Biochemist: The target is a HipA N-terminal domain-containing protein from Gammaproteobacteria, possibly just one domain of it, and the binder is a nanobody.

Target: MVKQLRVLMNGESVGLFTKEPSGAHSFQYGEDWLNSNKSRPISLSIPLRREPYRGDIVINFFDNLLPDNPQVRDRIVARYGAKTKQPFDLLEKIGRDSVGAITLIPEGEPIPEFKGIIATELSLIK

Starting nanobody: EVQLVESGGGLVQPGGSLRLSCAASGRITNLNALGWYRQAPGKGRELVAGINVRRNSIGYADSVKGRFTISRDNAKNTLYLQMNSLRPEDTAVYYCAFELRRKGGDLYYPTIYWGQGTLVTVSS

The predicted pose of the binder on its target:
Amino acid sequence: MVKQLRVLMNGESVGLFTKEPSGAHSFQYGEDWLNSNKSRPISLSIPLRREPYRGDIVINFFDNLLPDNPQVRDRIVARYGAKTKQPFDLLEKIGRDSVGAITLIPEGEPIPEFKGIIATELSLIK
Amino acid sequence: EVQLVESGGGLVQPGGSLRLSCAASGRITNLNALGWYRQAPGKGRELVAGINVRRNSIGYADSVKGRFTISRDNAKNTLYLQMNSLRPEDTAVYYCAFELRRKGGDLYYPTIYWGQGTLVTVSS
């Protein structure tokens, strides 16, 4: 079964992070984002393009959102019931509650309506 | 807090060479990646060349492989782009970018700083 997380950057949907039945991971920027005047990459390592990214480039980006310490990752697995320590499985559980620029929302769940309160306050805090 | 200043752009004939520099000032901590992007009129900003610091790897757009070389001076926080065998389609504003890894709660996120750009024009 295919599982997907919608990737938001500063509250705007920029693409989809997909886990395929084979266990393969991919990321694809959304067409609306690519056509936006605000478009910019989620990372310098993942330039803007229409074709999906696959393999280590995807896993490395999403892994970089997680703590480096393996024992911290073990606590996330235990506390939130993640299936594995792989980035998709961890971020599926904790990606909605990030306080940074990147948020991950499971496909099929509503994207929070940002009235600019949280995102605006975070972007204004130095 | 981080400021990037590009230099080295200008007018050059096809087949010519230019070397771009990007000087970073401010506190550079947790550097994740750095690179050069370009934007031609009417087009989106595209990757030209990048260095992934965490993975110690270098990547180039297919359109510039073999002609452009990215490099950095770690001690000076300076990024370079050597552009050889320039073509009219290389005409663009070139931007340098530094990506730092910032902590937010229990997670981390990329923060990308961009320069103001330097114009490269390749014309006979």
């Amino acid at each position: 079964m295919v599982k997907q997380l919608r990737v938001l950057m500063n509250g705007e949907s920029v693409g989809l992070f997909t886990k395929e039945p084979s266990g393969a991971h991919s990321f694809q920027y959304g067409e609306d984002w690519l056509n936006s005047n605000k478009s910019r990459p989620i990372s310098l390592s993942i330039p803007l393009r229409r074709e999906p990214y696959r393999g280590d480039i995807v896993i490395n980006f999403f892994d970089n959102l997680l703590p480096d310490n393996p024992q911290v990752r073990d606590r996330i697995v235990a506390r939130y019931g993640a299936k594995t320590k792989q980035p998709f499985d961890l971020l599926e559980k904790i990606g909605r509650d990030s306080v940074g620029a990147i948020t991950l929302i499971p496909e099929g769940e509503p994207i929070p309506e940002f009235k600019g309160i949280i995102a605006t306050e975070l972007s204004l805090i130095k | 807090e981080v400021q990037l200043v590009e230099s080295g752009g200008g007018l050059v004939q096809p087949g010519g060479s230019l070397r771009l520099s990007c000087a970073a000032s401010g506190r550079i901590t947790n550097l994740n990646a750095l690179g050069w992007y370009r934007q031609a009129p009417g087009k989106g900003r595209e990757l030209v060349a990048g260095i992934n610091v965490r993975r110690n790897s270098i990547g180039y757009a297919d359109s510039v492989k073999g002609r452009f070389t990215i490099s950095r001076d770690n001690a000076k926080n300076t990024l370079y782009l050597q552009m050889n065998s320039l073509r009219p389609e290389d005409t663009a504003v070139y931007y340098c970018a530094f990506e730092l890894r910032r902590k937010g709660g229990d997670l981390y996120y990329p923060t990308i700083y961009w320069g103001q750009g330097t114009l490269v024009t390749v014309s006979s």

Numbering runs sequentially along each chain, with no antibody scheme. Where is the site?

Structural biologist: It takes in the target's loop around Leu44, the helix and loop from Asn60 to Asp68, and the stretch from Leu91 to Leu104. Every structure and outcome here is a computational prediction, not an assay result.

Biochemist: With the starting nanobody as our baseline, what does arginine 101 to glutamine in CDR3 do?

Structural biologist: It is predicted to diminish binding. The arginine hydrogen-bonds to the target's Asn64 and Leu66 and forms a salt bridge with Asp68. The variant cannot be placed reliably, perhaps because glutamine lacks the charge and reach.

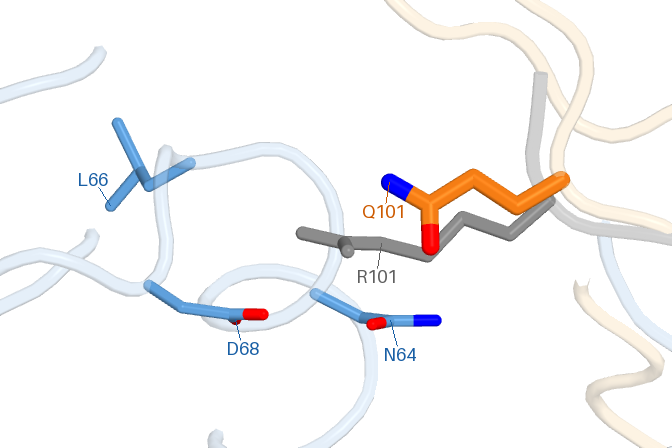
Arginine 101 to glutamine, overlaid on the baseline pose near Asn64, Leu66 and Asp68, with the old side chain gray, the new orange and target residues blue. Dashes in these pictures mark polar contacts in a single prediction; only those that persist from model to model count as bonds in the text.

Biochemist: And asparagine 32 to aspartate, in CDR1?

Structural biologist: Computed binding goes down sharply. The asparagine only grazes the target's Asn64, so contacts hardly explain why no dependable pose emerges. Negative charge may be unwelcome near the target's aspartates.

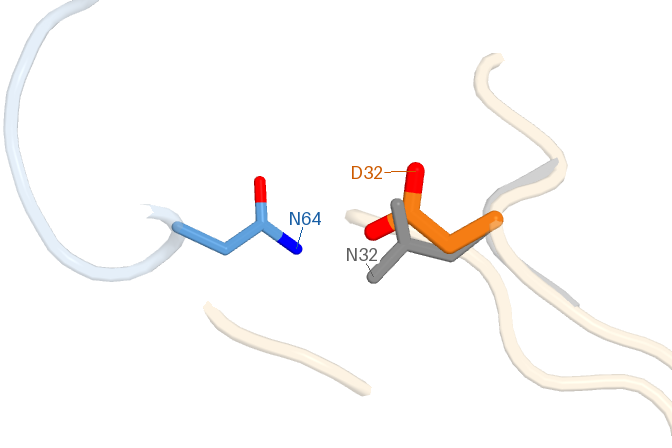
Asparagine 32 to aspartate, overlaid on the baseline pose near Asn64.

Biochemist: What about leucine 34 to asparagine in CDR1, with aspartate 106 to glycine in CDR3?

Structural biologist: The modelled interface improves, making this the baseline. Position 34 still just brushes the target's Leu44. The pose shifts: Gly106 makes a backbone hydrogen bond with the target's Ala119, where aspartate merely skimmed Pro67, and the binder's Leu107 reaches Leu122. Neither mutation can be credited separately.

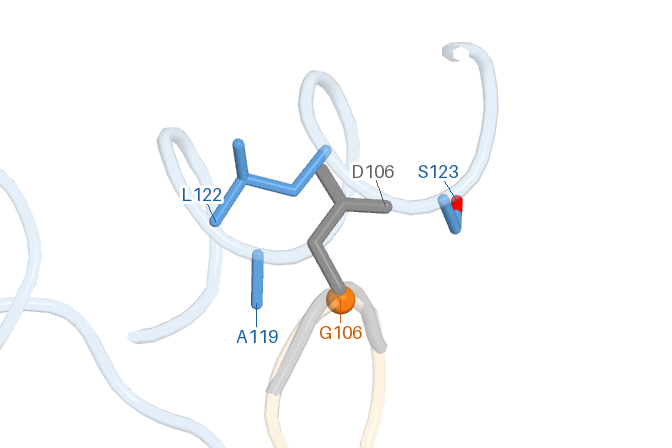
Aspartate 106 to glycine, with Ala119, Leu122 and Ser123.

Biochemist: Leucine 107 to methionine, in CDR3?

Structural biologist: It is predicted to bind better and is kept. Leucine lies against the target's Ile94, Ser98 and Leu122, whereas methionine retains only Ile94, and the bond to Ala119 disappears. The contacts don't explain the gain.

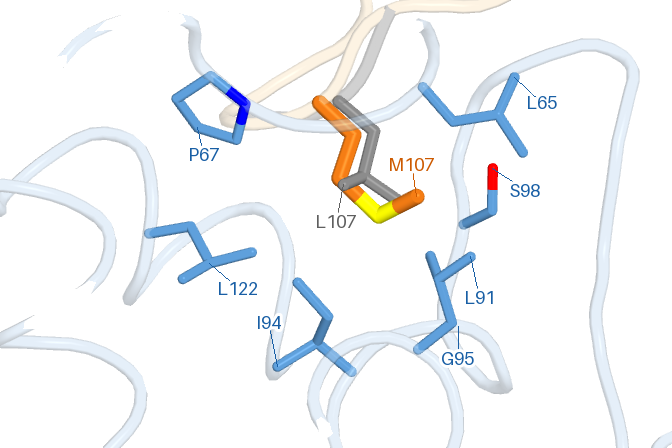
Leucine 107 to methionine, with Leu91, Ile94, Ser98 and Leu122.

Biochemist: Further along CDR3, isoleucine 112 to asparagine?

Structural biologist: This is predicted to impair binding severely. Isoleucine rests on the target's Ser43 and Leu44, and the variant has no trustworthy pose. A polar amide probably covers that leucine poorly.

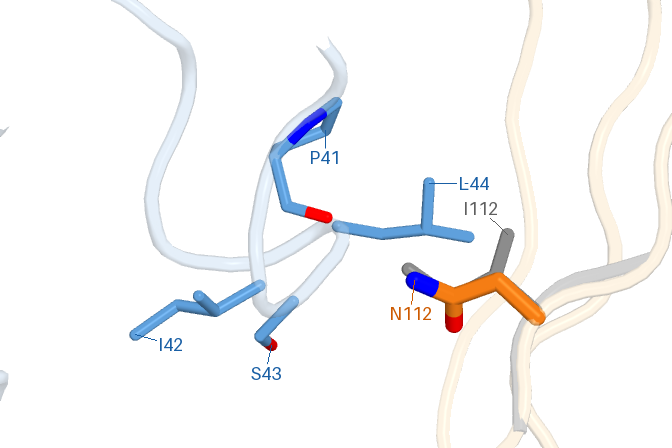
Isoleucine 112 to asparagine, overlaid on the baseline pose near Ser43 and Leu44.

Biochemist: And isoleucine 112 to arginine?

Structural biologist: The modelled interface deteriorates greatly. The binder sits differently, with arginine away from the target's Ser43 and Leu44, touching Ile117 and Ile118 and pairing with Glu121. The original spot seems to need a nonpolar side chain.

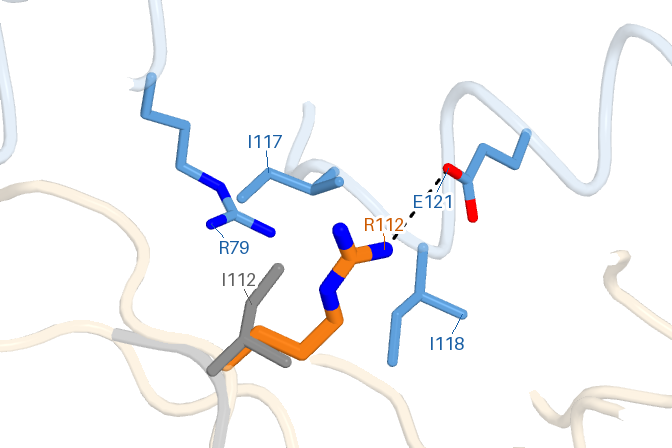
Isoleucine 112 to arginine, with the old binder overlaid on the new pose near Ile117, Ile118 and Glu121.

Biochemist: Suppose CDR3 takes arginine 101 to valine, glycine 104 to arginine, glycine 105 to tyrosine and isoleucine 112 to valine.

Structural biologist: That variant is predicted to bind far worse. Its placement is uncertain. Valine cannot reproduce Arg101's salt bridge to the target's Asp68, a plausible cause, but the smaller residue over Leu44, or bulk replacing the glycines near Val99, could also contribute.

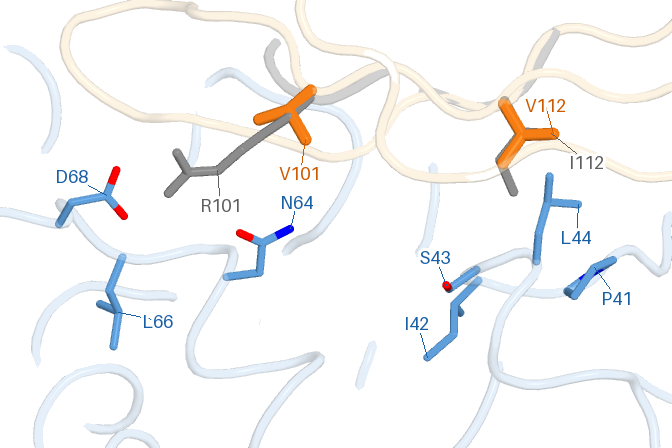
Arginine 101 to valine and isoleucine 112 to valine, overlaid on the baseline pose near Leu44, Asn64 and Asp68.

Biochemist: How does proline 110 to leucine fare in CDR3?

Structural biologist: It is predicted to boost binding and joins the baseline. Proline touches the target's Phe61 and Leu65; leucine keeps Phe61. In CDR2, Arg54 regains bonds to the target's Asn64 and Asp68, and Arg55 meets Asn60, although Arg101 loses one hydrogen bond to Asn64. Freeing the backbone from proline's ring may let the binder settle differently.

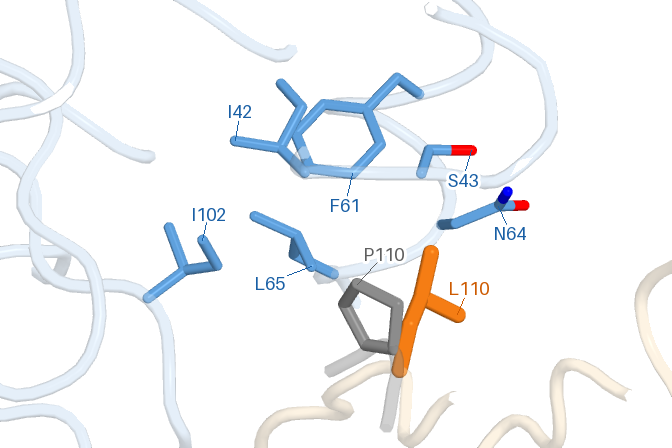
Proline 110 to leucine, with Phe61, Asn64 and Leu65.

Biochemist: What of glycine 104 to phenylalanine, glycine 105 to arginine, tyrosine 108 to aspartate and leucine 110 to proline, all in CDR3?

Structural biologist: Computed binding goes down steeply. No convincing pose remains. Tyr108 lies across the target's Leu65, Leu66 and Pro67, a nonpolar surface ill suited to aspartate. The variant also undoes the favorable leucine and replaces two flexible glycines, so the cause isn't isolated.

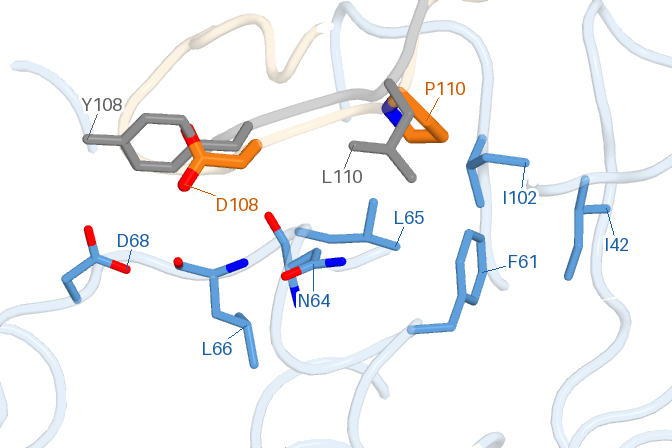
Tyrosine 108 to aspartate and leucine 110 to proline, overlaid on the baseline pose near Phe61, Leu65 and Leu66.

Biochemist: Tyrosine 109 to aspartate, in the same loop?

Structural biologist: It is predicted to bind much worse. Yet aspartate keeps the tyrosine's contact with the target's Gly100 and adds a hydrogen bond to the Ala101 backbone, while the binder's Met107 reaches Gly95. These contacts don't account for the loss.

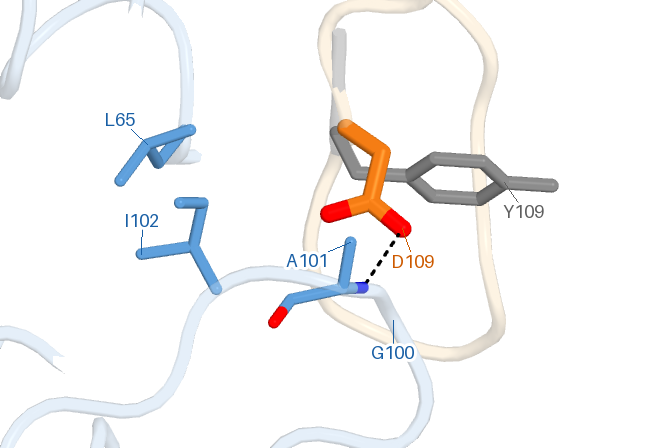
Tyrosine 109 to aspartate, with Gly100 and Ala101.

Biochemist: And asparagine 34 to valine with tyrosine 109 to glutamate?

Structural biologist: The modelled interface deteriorates markedly. Val34 remains marginal to the target's Leu44, and glutamate touches Gly100 and bonds to the Ala101 backbone. Trading the ring for an acid may be costly in this baseline, though valine's share is unknown.

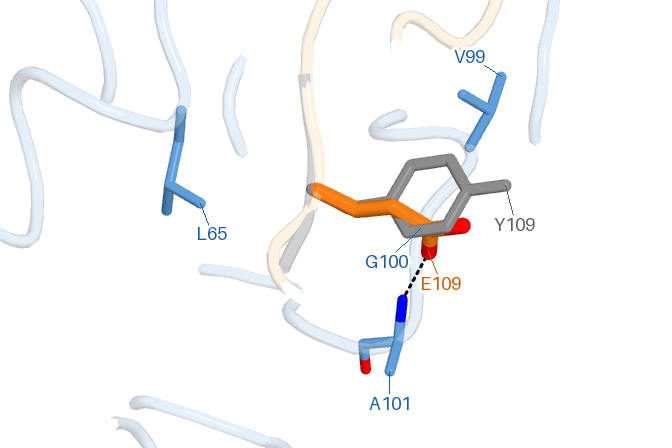
Tyrosine 109 to glutamate, with Gly100 and Ala101.

Biochemist: What happens with tyrosine 108 to threonine?

Structural biologist: It is predicted to impair binding heavily. The tyrosine covers the target's Leu65, Leu66 and Pro67 and pairs backbones with Leu65. Threonine yields no reliable pose, which suggests that the large ring holds this segment in place.

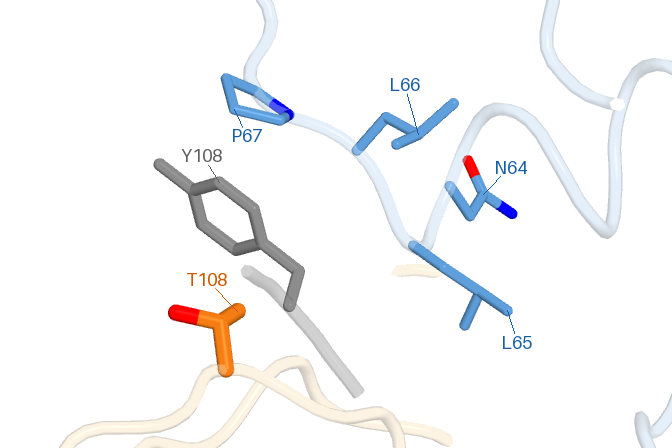
Tyrosine 108 to threonine, overlaid on the baseline pose near Leu65, Leu66 and Pro67.

Biochemist: Now take asparagine 34 to leucine, glycine 104 to methionine, glycine 106 to valine and tyrosine 109 to aspartate.

Structural biologist: Computed binding goes up, and all four are carried forward. Met104 lies on the target's Val99 and Gly100, where glycine hardly reached, and Asp109 again bonds to Ala101. Leu34 and Val106 make only glancing contact. Elsewhere, the binder's Met107 gains Leu91, Leu110 gains Asn64 and Tyr37 gains Pro47, while Glu99 loosens against Ser43. Added nonpolar contact may help, but no single mutation earns the credit. Asp109, so costly alone, evidently depends on context.

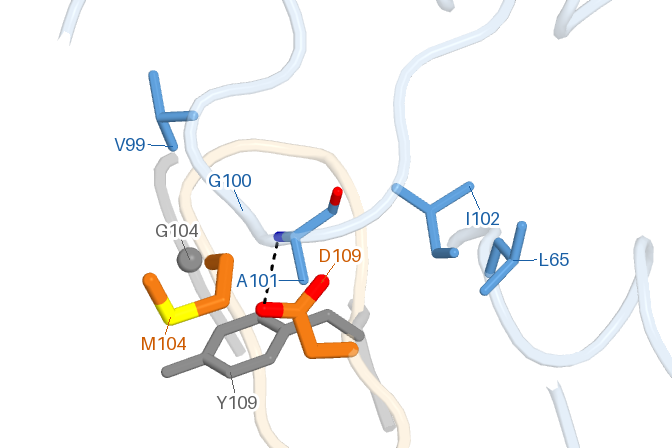
Tyrosine 109 to aspartate and glycine 104 to methionine, with Val99, Gly100 and Ala101.

Biochemist: On that baseline, methionine 107 to leucine?

Structural biologist: It is predicted to diminish binding. Leucine keeps the target's Ile94 and Ser98 but loses Leu91, although the binder's Val106 picks up Ala119 and Leu122. Methionine is favored in both backgrounds, perhaps because its flexible, unbranched chain fits better.

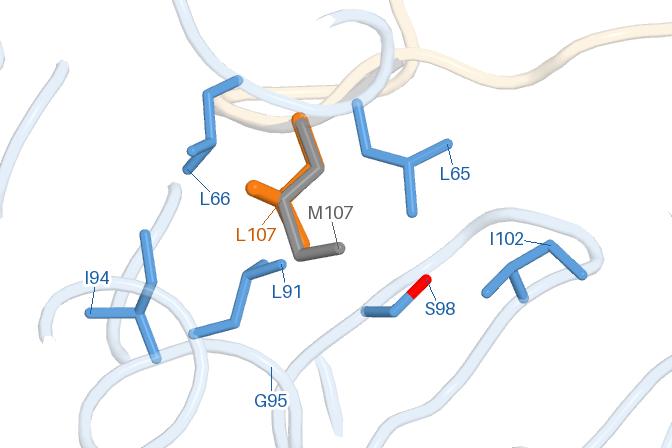
Methionine 107 to leucine, with Leu91, Ile94 and Ser98.

Biochemist: In CDR2, asparagine 52 to aspartate?

Structural biologist: This is predicted to improve binding, so it stays. Neither residue holds a steady contact with the target here, and the binder's Trp114 slips off Leu44, so the contacts offer no explanation.

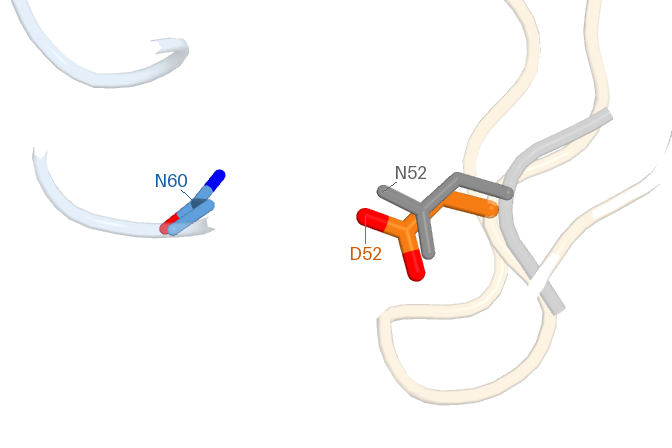
Asparagine 52 to aspartate, with Asn60.

Biochemist: And arginine 55 to asparagine in CDR2, with glutamate 99 to leucine in CDR3?

Structural biologist: The pair is predicted to bind far worse. Arg55 hydrogen-bonds to the target's Asn60 and Asn64 and forms a salt bridge with Asp63; Glu99 bonds to Ser43 and the Leu44 backbone. Asparagine lacks the charge and leucine the polar tip, and either loss could explain why no pose is convincing.

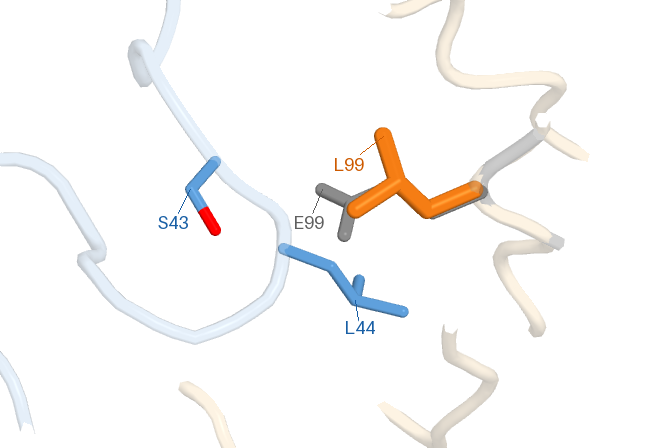
Glutamate 99 to leucine, overlaid on the baseline pose near Ser43 and Leu44.

Biochemist: Which design comes out best?

Structural biologist: The one that differs from the start by Asp52, Met104, Val106, Met107, Asp109 and Leu110. It is predicted to bind far better than the starting nanobody, with a confidently modelled interface.

Its sequence: EVQLVESGGGLVQPGGSLRLSCAASGRITNLNALGWYRQAPGKGRELVAGIDVRRNSIGYADSVKGRFTISRDNAKNTLYLQMNSLRPEDTAVYYCAFELRRKMGVMYDLTIYWGQGTLVTVSS

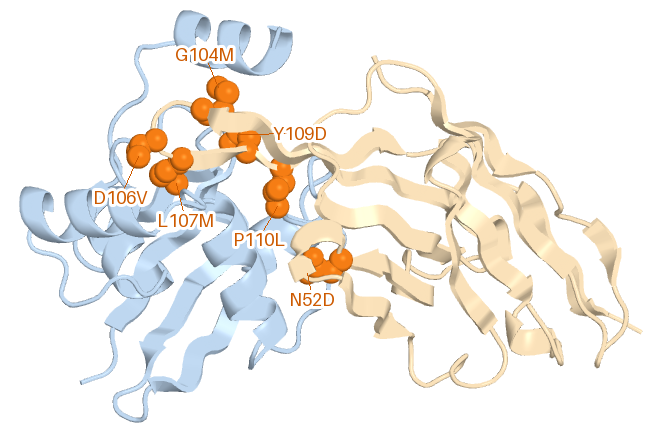
The final complex, with the target pale blue, the binder pale orange and side chains that differ from the start as orange spheres.

Biochemist: So what does this target want from a binder?

Structural biologist: The predictions favor a CDR3 that combines polar anchors with nonpolar cover. The clearest needs are arginine at binder position 101 facing Asp68, tyrosine at 108 over Leu65 to Pro67, and a hydrophobic residue such as isoleucine at 112 against Leu44. They also prefer methionine at 107 beside Ile94, leucine at 110 against Phe61, and aspartate at 52, whose role is unexplained.

The binder's Arg54, Arg55, Glu99 and Met104 make well-matched contacts, and framework Tyr37 and Leu47 meet the target's Pro47, but none is varied alone. The predictions argue against aspartate at 32, a neutral residue at 101, a small polar one at 108 and polar or charged ones at 112. An acid at 109 is tolerated only alongside particular mutations, so its extra hydrogen bond is no guarantee of better predicted binding.